# Side-chain swaps in a minibinder against a GIY-YIG domain-containing protein

The target is a GIY-YIG domain-containing protein from Actinomycetota.

Target sequence: MPDPATYRPAPGSIPVEPGVYRFRDAHGRVIYVGKAKSLRSRLTSYFADVAHLHPRTRQMVTTAAKVEWTVVNTEVEALQLEYNWIKEFDPRFNVRYRDDKSYPALAVTLNEEFPG

Starting minibinder sequence: DELREALRNLVIAIKVGKIRLMDRARDKIDDILVERGVIKEGEDNSAMYNEVKRAYLEGDAKKFVELLRNKFGEAVEEYLKELEELVKKLLSQ

Here is the predicted structure of the unmutated complex.
Amino acid sequence: MPDPATYRPAPGSIPVEPGVYRFRDAHGRVIYVGKAKSLRSRLTSYFADVAHLHPRTRQMVTTAAKVEWTVVNTEVEALQLEYNWIKEFDPRFNVRYRDDKSYPALAVTLNEEFPG
Amino acid sequence: DELREALRNLVIAIKVGKIRLMDRARDKIDDILVERGVIKEGEDNSAMYNEVKRAYLEGDAKKFVELLRNKFGEAVEEYLKELEELVKKLLSQ
């Protein structure tokens, strides 16, 4: 499996700004899109202790070969860009929660995740 | 109750194992606690949330709620018994 350290951005290169980020595999396909109030905080959490990440998060990070991001100014911009990238790239690690009927309370709280 | 639901959604998101749901659930809890003056805007709690996820995966419901109590204190205290029972229930499935 690829070693995440080979593509980990230098922590100082990651801004402490809100933004939207995406992970790409070795073939350049976007496999996960996320948004963060602090890009540095969120992205650091994926690399700091990879062996002890949640198994699905670890699978995503070890499958990826690149991470990139865009700084945004408002929460609305973050939601729009995240939605647009998920729609455009259909990333396989942004698995559809709404297909899991066992957890309807989560759907109510996070229903905006899949607006269309 | 907004915080109760956000805490329950964190447990469910960890059980389901969907990255975006886990990330969004923690963001919601942080937003509420910022609004209530419990934590500072921009405070980085990722290490605690990673430990909480690890506690769930290790099957340790008591550690799960203890981590939340240690970080957020009285703000979450009234929900912890319910959360522990939810974690135990989901671990048994």

Every structure and every effect on binding described here is a computational prediction, not a measurement.

Trial 1. The swaps I12->Y and V16->L are made together in the binder's first helix, where I12 lies against target Y103 and L106, and V16 against target Y97 and Y103. Relative to the starting design, the pair is predicted to impair binding. The variant cannot be placed reliably on the target. Both side chains grow, so crowding is plausible, but neither can be singled out.

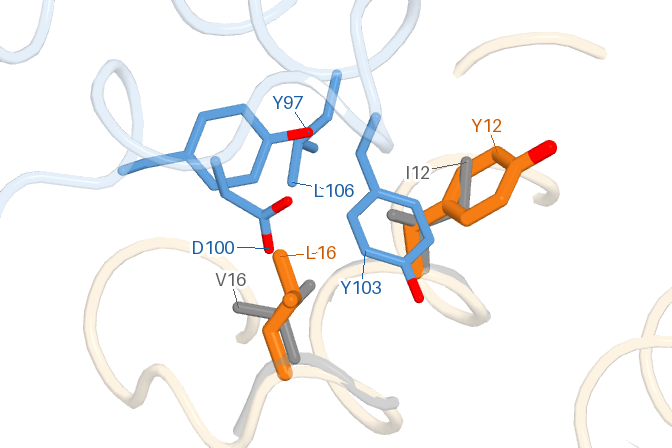
I12->Y and V16->L overlaid on the earlier pose, with old side chains in gray, new ones in orange, and target Y97, Y103 and L106 in blue. The close-ups each come from a single predicted structure, whose polar contacts are dashed; the text goes by what most predictions agree on, which may be fewer bonds.

Trial 2. R54->E reverses a charge in the binder's third helix, where the arginine rests against target H52. This is predicted to destabilize the complex, so the start remains the running best. No dependable binding geometry emerges. The shorter glutamate may fail to cover the histidine ring, or be repelled by nearby target D49.

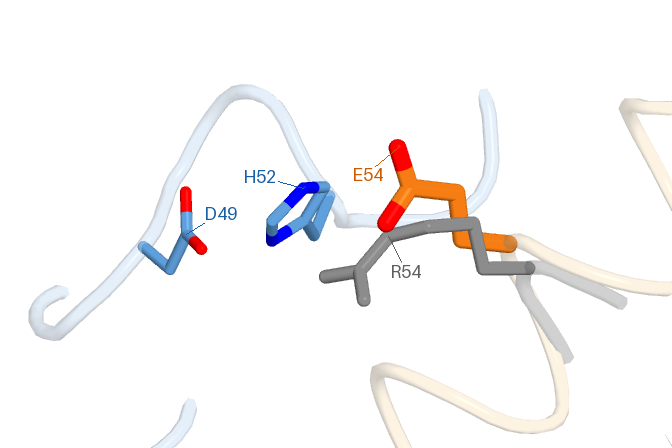
Binder R54->E beside target D49 and H52.

Trial 3. R26->K in the second helix is paired with D44->S in a loop. Binder R26 sits near the like charge of target R42, while D44 grazes target S41. Predicted binding is impaired, and the swaps are dropped. The variant's position is uncertain, and the original contacts offer no clear explanation.

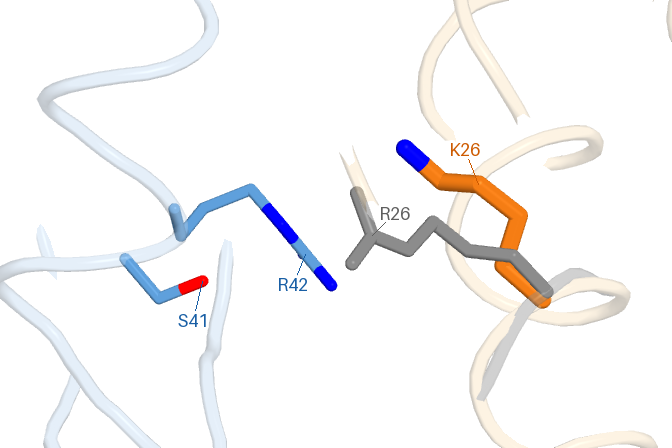
R26->K superimposed on the earlier pose, near target S41 and R42.

Trial 4. S46->R replaces a small third-helix residue that touches target S45. The swap is predicted to destabilize the complex and is set aside. There is no trustworthy arrangement to inspect, but a long, positive side chain is probably unwelcome so near target R42.

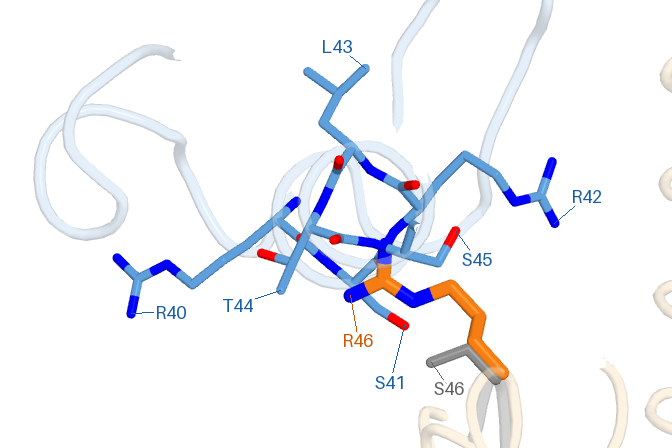
S46->R laid onto the earlier pose, alongside target S41, R42 and S45.

Trial 5. V16->L now comes with R54->N. In the running best, V16 contacts target Y97 and Y103, and R54 contacts target H52. Together the swaps are predicted to impair binding, and the binder's placement becomes unclear. Losing the arginine may contribute, as trial 2 suggests, though the leucine could also carry a cost.

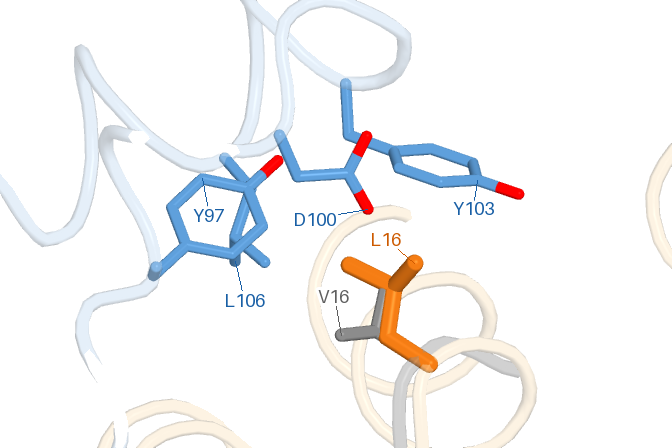
V16->L on the earlier pose, with target Y97, Y103 and L106.

Trial 6. I14->E alters a first-helix residue whose backbone hydrogen-bonds to target H54. The prediction is a destabilized complex, with no well-defined docking. Glutamate has the same backbone groups, so any effect on that bond would be indirect. Perhaps a charge is poorly tolerated in the space the hydrophobic isoleucine fills.

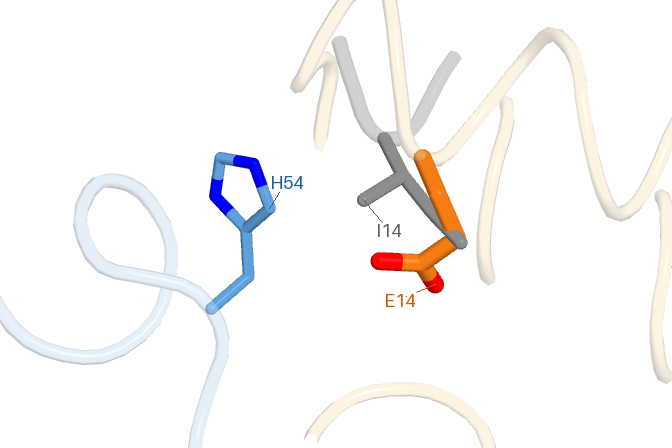
Binder I14->E next to target H54.

Trial 7. N9->T and R24->K change the first and second helices. Binder N9 hydrogen-bonds to target T109, and R24 only brushes target E112 and E113. This combination is predicted to impair binding, and its contacts cannot be assigned with confidence. Threonine may be too short to keep the hydrogen bond, but its effect cannot be separated from the lysine's.

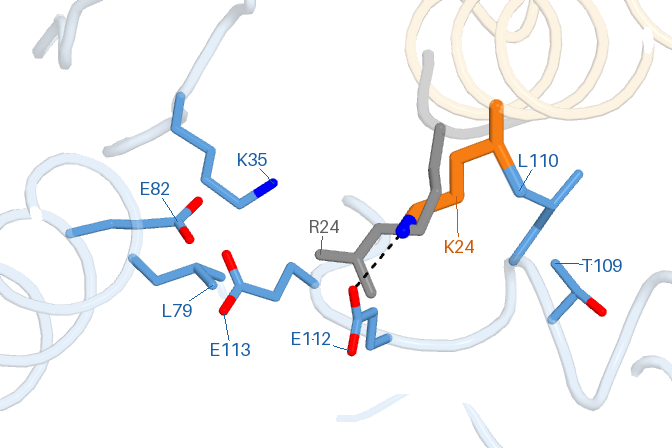
R24->K among target K35, E82, E112 and E113.

Trial 8. E5->S removes a negative charge from the binder's first helix, at a position with no consistent target contact. It is predicted to destabilize the complex, leaving the binding mode unresolved. The contacts do not explain this result, although serine does generally favor helices less than glutamate.

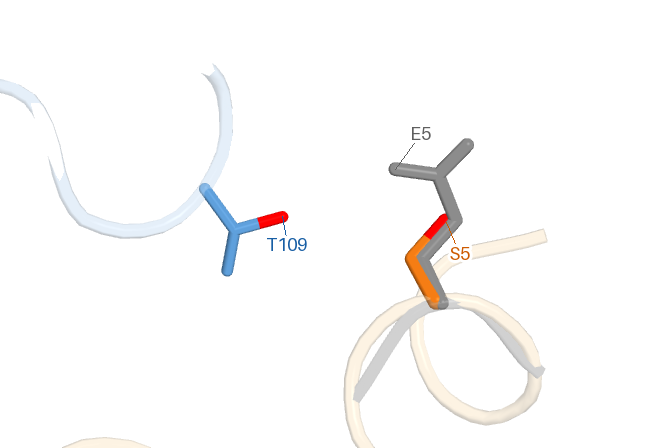
E5->S overlaid on the earlier pose, with target T109.

Trial 9. L21->F and R24->N both fall in the binder's second helix. L21 nestles against target L106 and L110, while R24 skims target E112 and E113. The two are predicted to impair binding, and no reliable pose results. A rigid ring may fit poorly against the target leucines, though removing a positive charge near the glutamates could matter too.

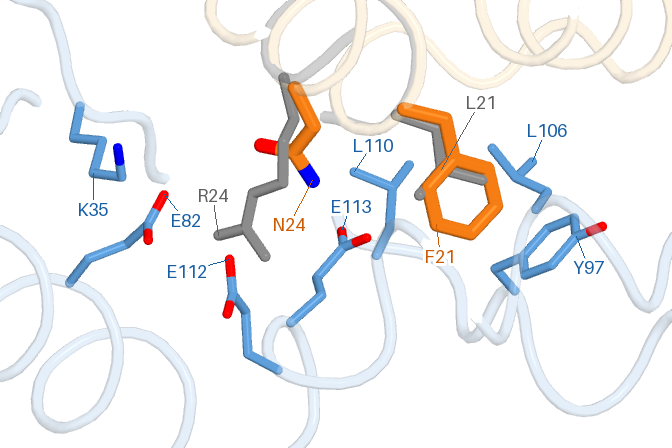
L21->F and R24->N on the earlier pose, with target L106, L110, E112 and E113.

Trial 10. L21->Y changes only the binder leucine that meets target L106 and L110. This swap is predicted to destabilize the complex, and the start is still the running best. The variant has no convincing fit to the target. Taken with trial 9, this suggests that the patch suits a branched aliphatic side chain better than a larger aromatic one.

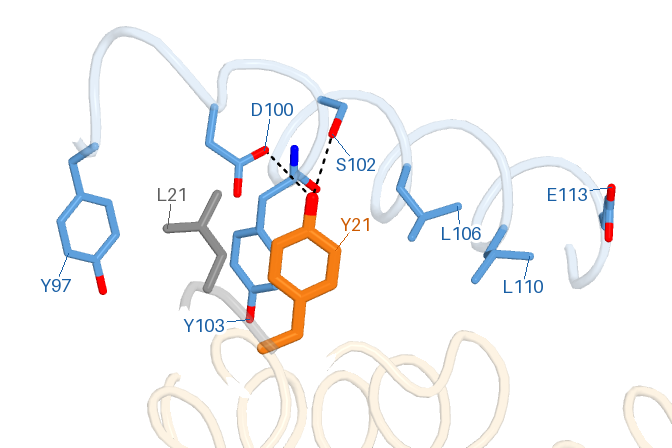
Binder L21->Y facing target Y103, L106 and L110.

Trial 11. K18->W is combined with D23->H. Binder K18, in the loop after the first helix, lies along target R96 and Y97. Binder D23 forms a salt bridge with target R42 and a hydrogen bond with target Y46. The pair is predicted to impair binding, with no credible geometry. Histidine cannot replace the carboxylate in that salt bridge, which is a plausible cause, but this trial isolates neither swap.

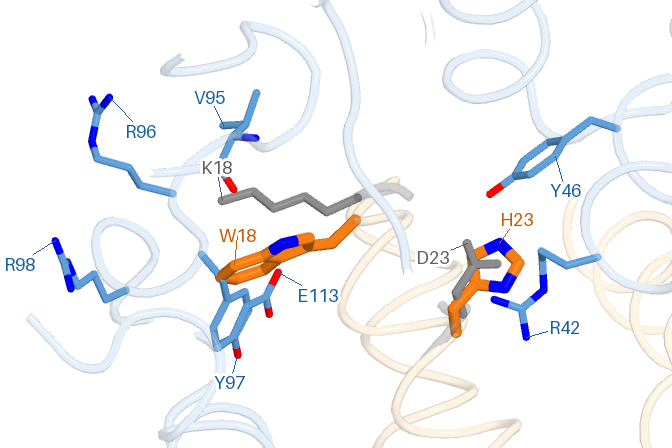
K18->W and D23->H superimposed on the earlier pose, with target R42, Y46, R96 and Y97.

Trial 12. K18->N puts a short, neutral amide in place of the lysine lying along target R96 and Y97. It is predicted to improve binding greatly, and the variant becomes the running best. N18 makes only glancing contact with target Y97, and binder R20 loses its packing, salt bridge and backbone hydrogen bond with target E113. Added contacts therefore do not account for the gain. More likely the lysine is a liability, perhaps because its charge sits beside target R96.

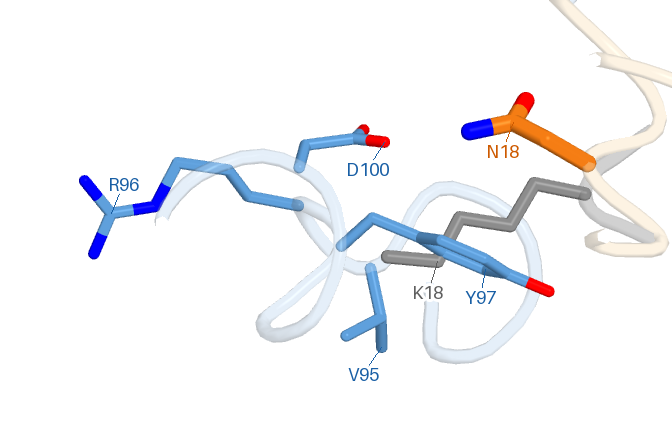
K18->N beside target V95, R96 and Y97.

Trial 13. R20->H and S46->E are added to the design carrying N18. Binder R20 has a salt bridge with target E82, and S46 now lightly touches target S41 and S45. The swaps are predicted to stabilize the complex, and both are carried forward. H20 hydrogen-bonds to target E82 and sits against it and I86. E46 fits along target S41, R42 and S45, forming a salt bridge with R42. Elsewhere, binder D23 gains hydrogen bonds to target Y21 and Y32, and binder D44 settles against target S41. A preference for negative charge near R42 would agree with trial 4, but either swap could supply the gain.

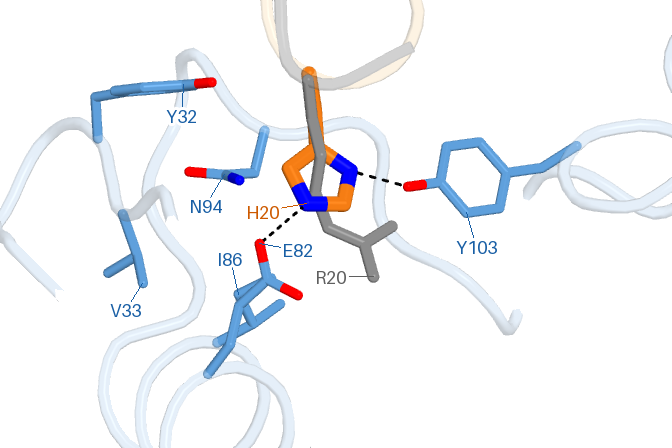
R20->H with target Y32, E82 and I86.

Trial 14. V16->Y enlarges a first-helix residue that has no persistent target contact in the running best. Predicted binding is essentially unchanged, so valine stays. The tyrosine does reach target Y103, but this aromatic contact apparently adds too little to outweigh the cost of accommodating the ring.

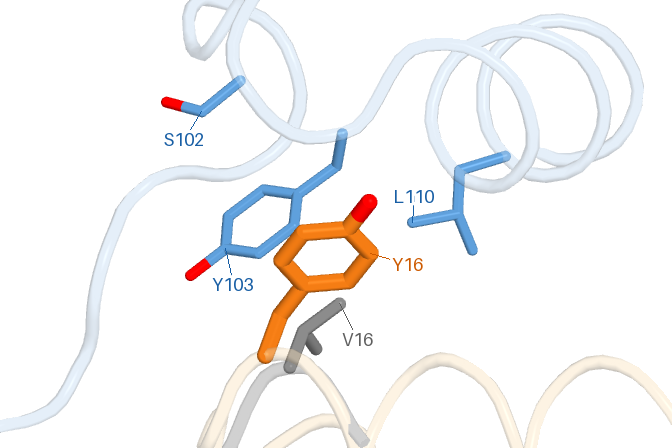
V16->Y near target S102, Y103 and L110.

Trial 15. D23->H and E46->Q replace two binder carboxylates that form salt bridges with target R42. D23 also hydrogen-bonds to target Y21, Y32 and Y46. The complex is predicted to be strongly destabilized, and both acids are retained. The variant cannot be positioned with confidence. Loss of charge pairing around R42 is the likely reason, although the share of each swap is unknown.

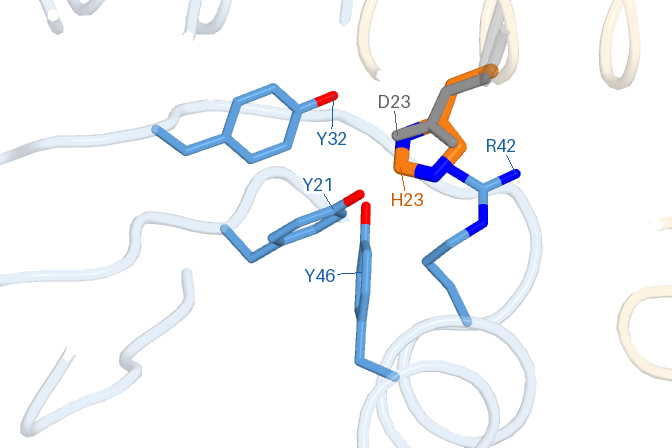
D23->H laid onto the earlier pose, among target Y21, Y32, R42 and Y46.

Trial 16. D23->L and D27->E lie a turn apart in the binder's second helix. Both aspartates pair with target R42, and D23 also engages the target tyrosines. These swaps are predicted to impair binding severely, and no dependable interface remains to examine. Leucine's side chain offers neither charge nor hydrogen bonds, whereas glutamate keeps the charge with a longer reach. That points toward D23, as do trials 11 and 15, but none of them changes it alone.

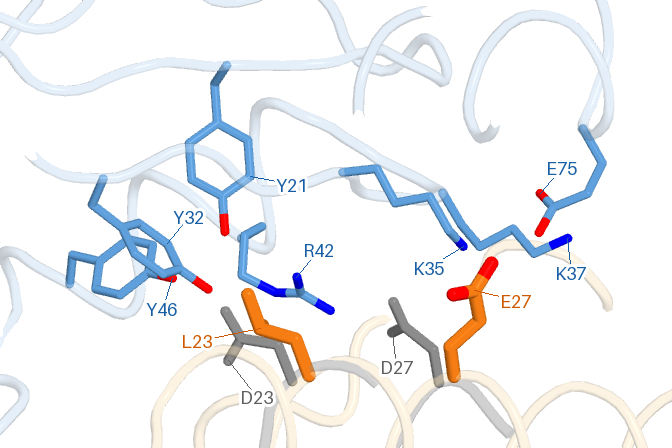
D23->L and D27->E on the earlier pose, with target Y21, Y32, K37, R42 and Y46.

Trial 17. N18->W places a large ring at the binder loop position, where asparagine just reaches target V95. The predicted stability of the complex is about the same, and N18 is kept. W18 hydrogen-bonds to the backbone of target N94 and lies against V95, R96 and L110, without evident benefit. Its tolerance here suggests that D23->H is the costly swap in trial 11, though the surrounding design differs.

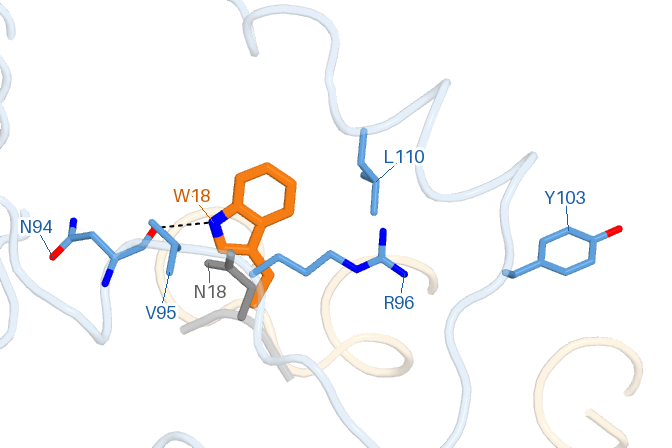
N18->W with target N94, V95, R96 and L110.

Trial 18. K53->V changes a lysine in the binder's third helix that has no regular partner on the target. The swap is predicted to improve binding and joins the running best. V53 rests against target H54, a residue that binder I14, M22 and L57 also contact. A compact hydrophobic side chain probably completes the enclosure of that histidine better than a flexible, charged one.

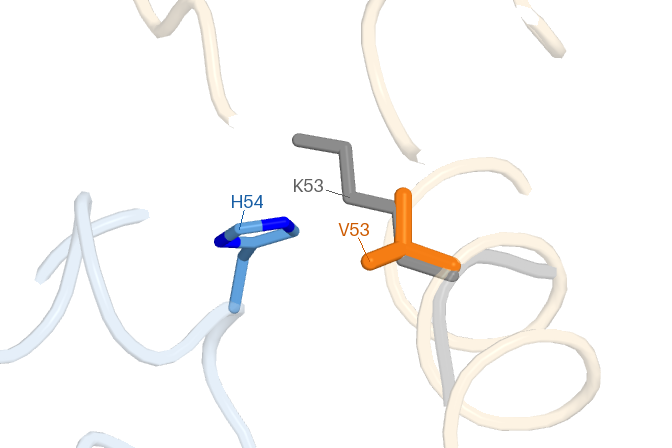
Binder K53->V beside target H54.

Trial 19. N18->V is tried in the design carrying V53, where the asparagine has only marginal contact with target V95 and L110. It is predicted to leave binding much as it is, so asparagine remains. V18 makes firmer contact with target V95. With asparagine, tryptophan and valine faring alike, the gain in trial 12 is most simply read as the removal of lysine.

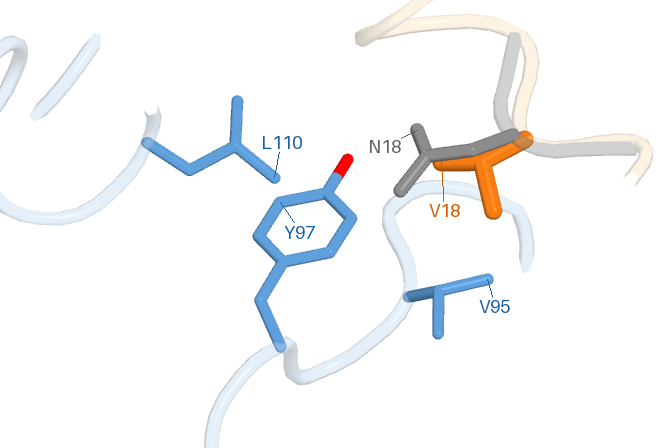
N18->V near target V95, Y97 and L110.

The best design overall is the one from trial 18, carrying K18->N, R20->H, S46->E and K53->V. Together these swaps are predicted to improve binding greatly over the start, and the interface is modelled with confidence.

Final sequence: DELREALRNLVIAIKVGNIHLMDRARDKIDDILVERGVIKEGEDNEAMYNEVVRAYLEGDAKKFVELLRNKFGEAVEEYLKELEELVKKLLSQ

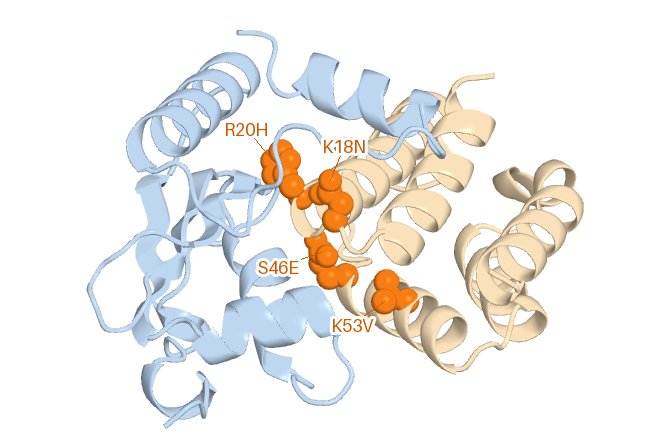
The whole final complex, with the target in pale blue, the binder in pale orange, and side chains that differ from the start as orange spheres.

The predictions favor a binder that surrounds target R42 with carboxylates, here D23, D27 and E46. Binder D23 looks central, since it also hydrogen-bonds to target Y21, Y32 and Y46, while binder D31 extends the acidic face to target K37. Target E82 takes a hydrogen bond from binder H20 and a salt bridge from binder R24. The support for H20 and E46 comes from their introduction as a pair.

The modelled interface also relies on nonaromatic hydrophobic side chains. Binder I19, never varied, sits among target Y32, R56, T57, M60 and F93. Binder I12 and L21 cover target L106, and binder M22, V53 and L57 gather around target H54. Next to them, arginine is the preferred residue of those tried at binder position 54, against target H52. Binder position 18 accepts neutral side chains of very different sizes, and extra contact there or at position 16 brings no clear predicted gain.

The predictions argue against lysine at binder positions 18 and 53, arginine at 46, glutamate at 14 or 54, an aromatic ring at 21, and combinations that remove D23. The losses seen against the starting design deserve some caution, because even a swap with no consistent target contact unsettles its modelled pose. The clearest preferences are for negative charge facing target R42, compact hydrophobic packing around target H54, and an uncharged side chain beside target R96.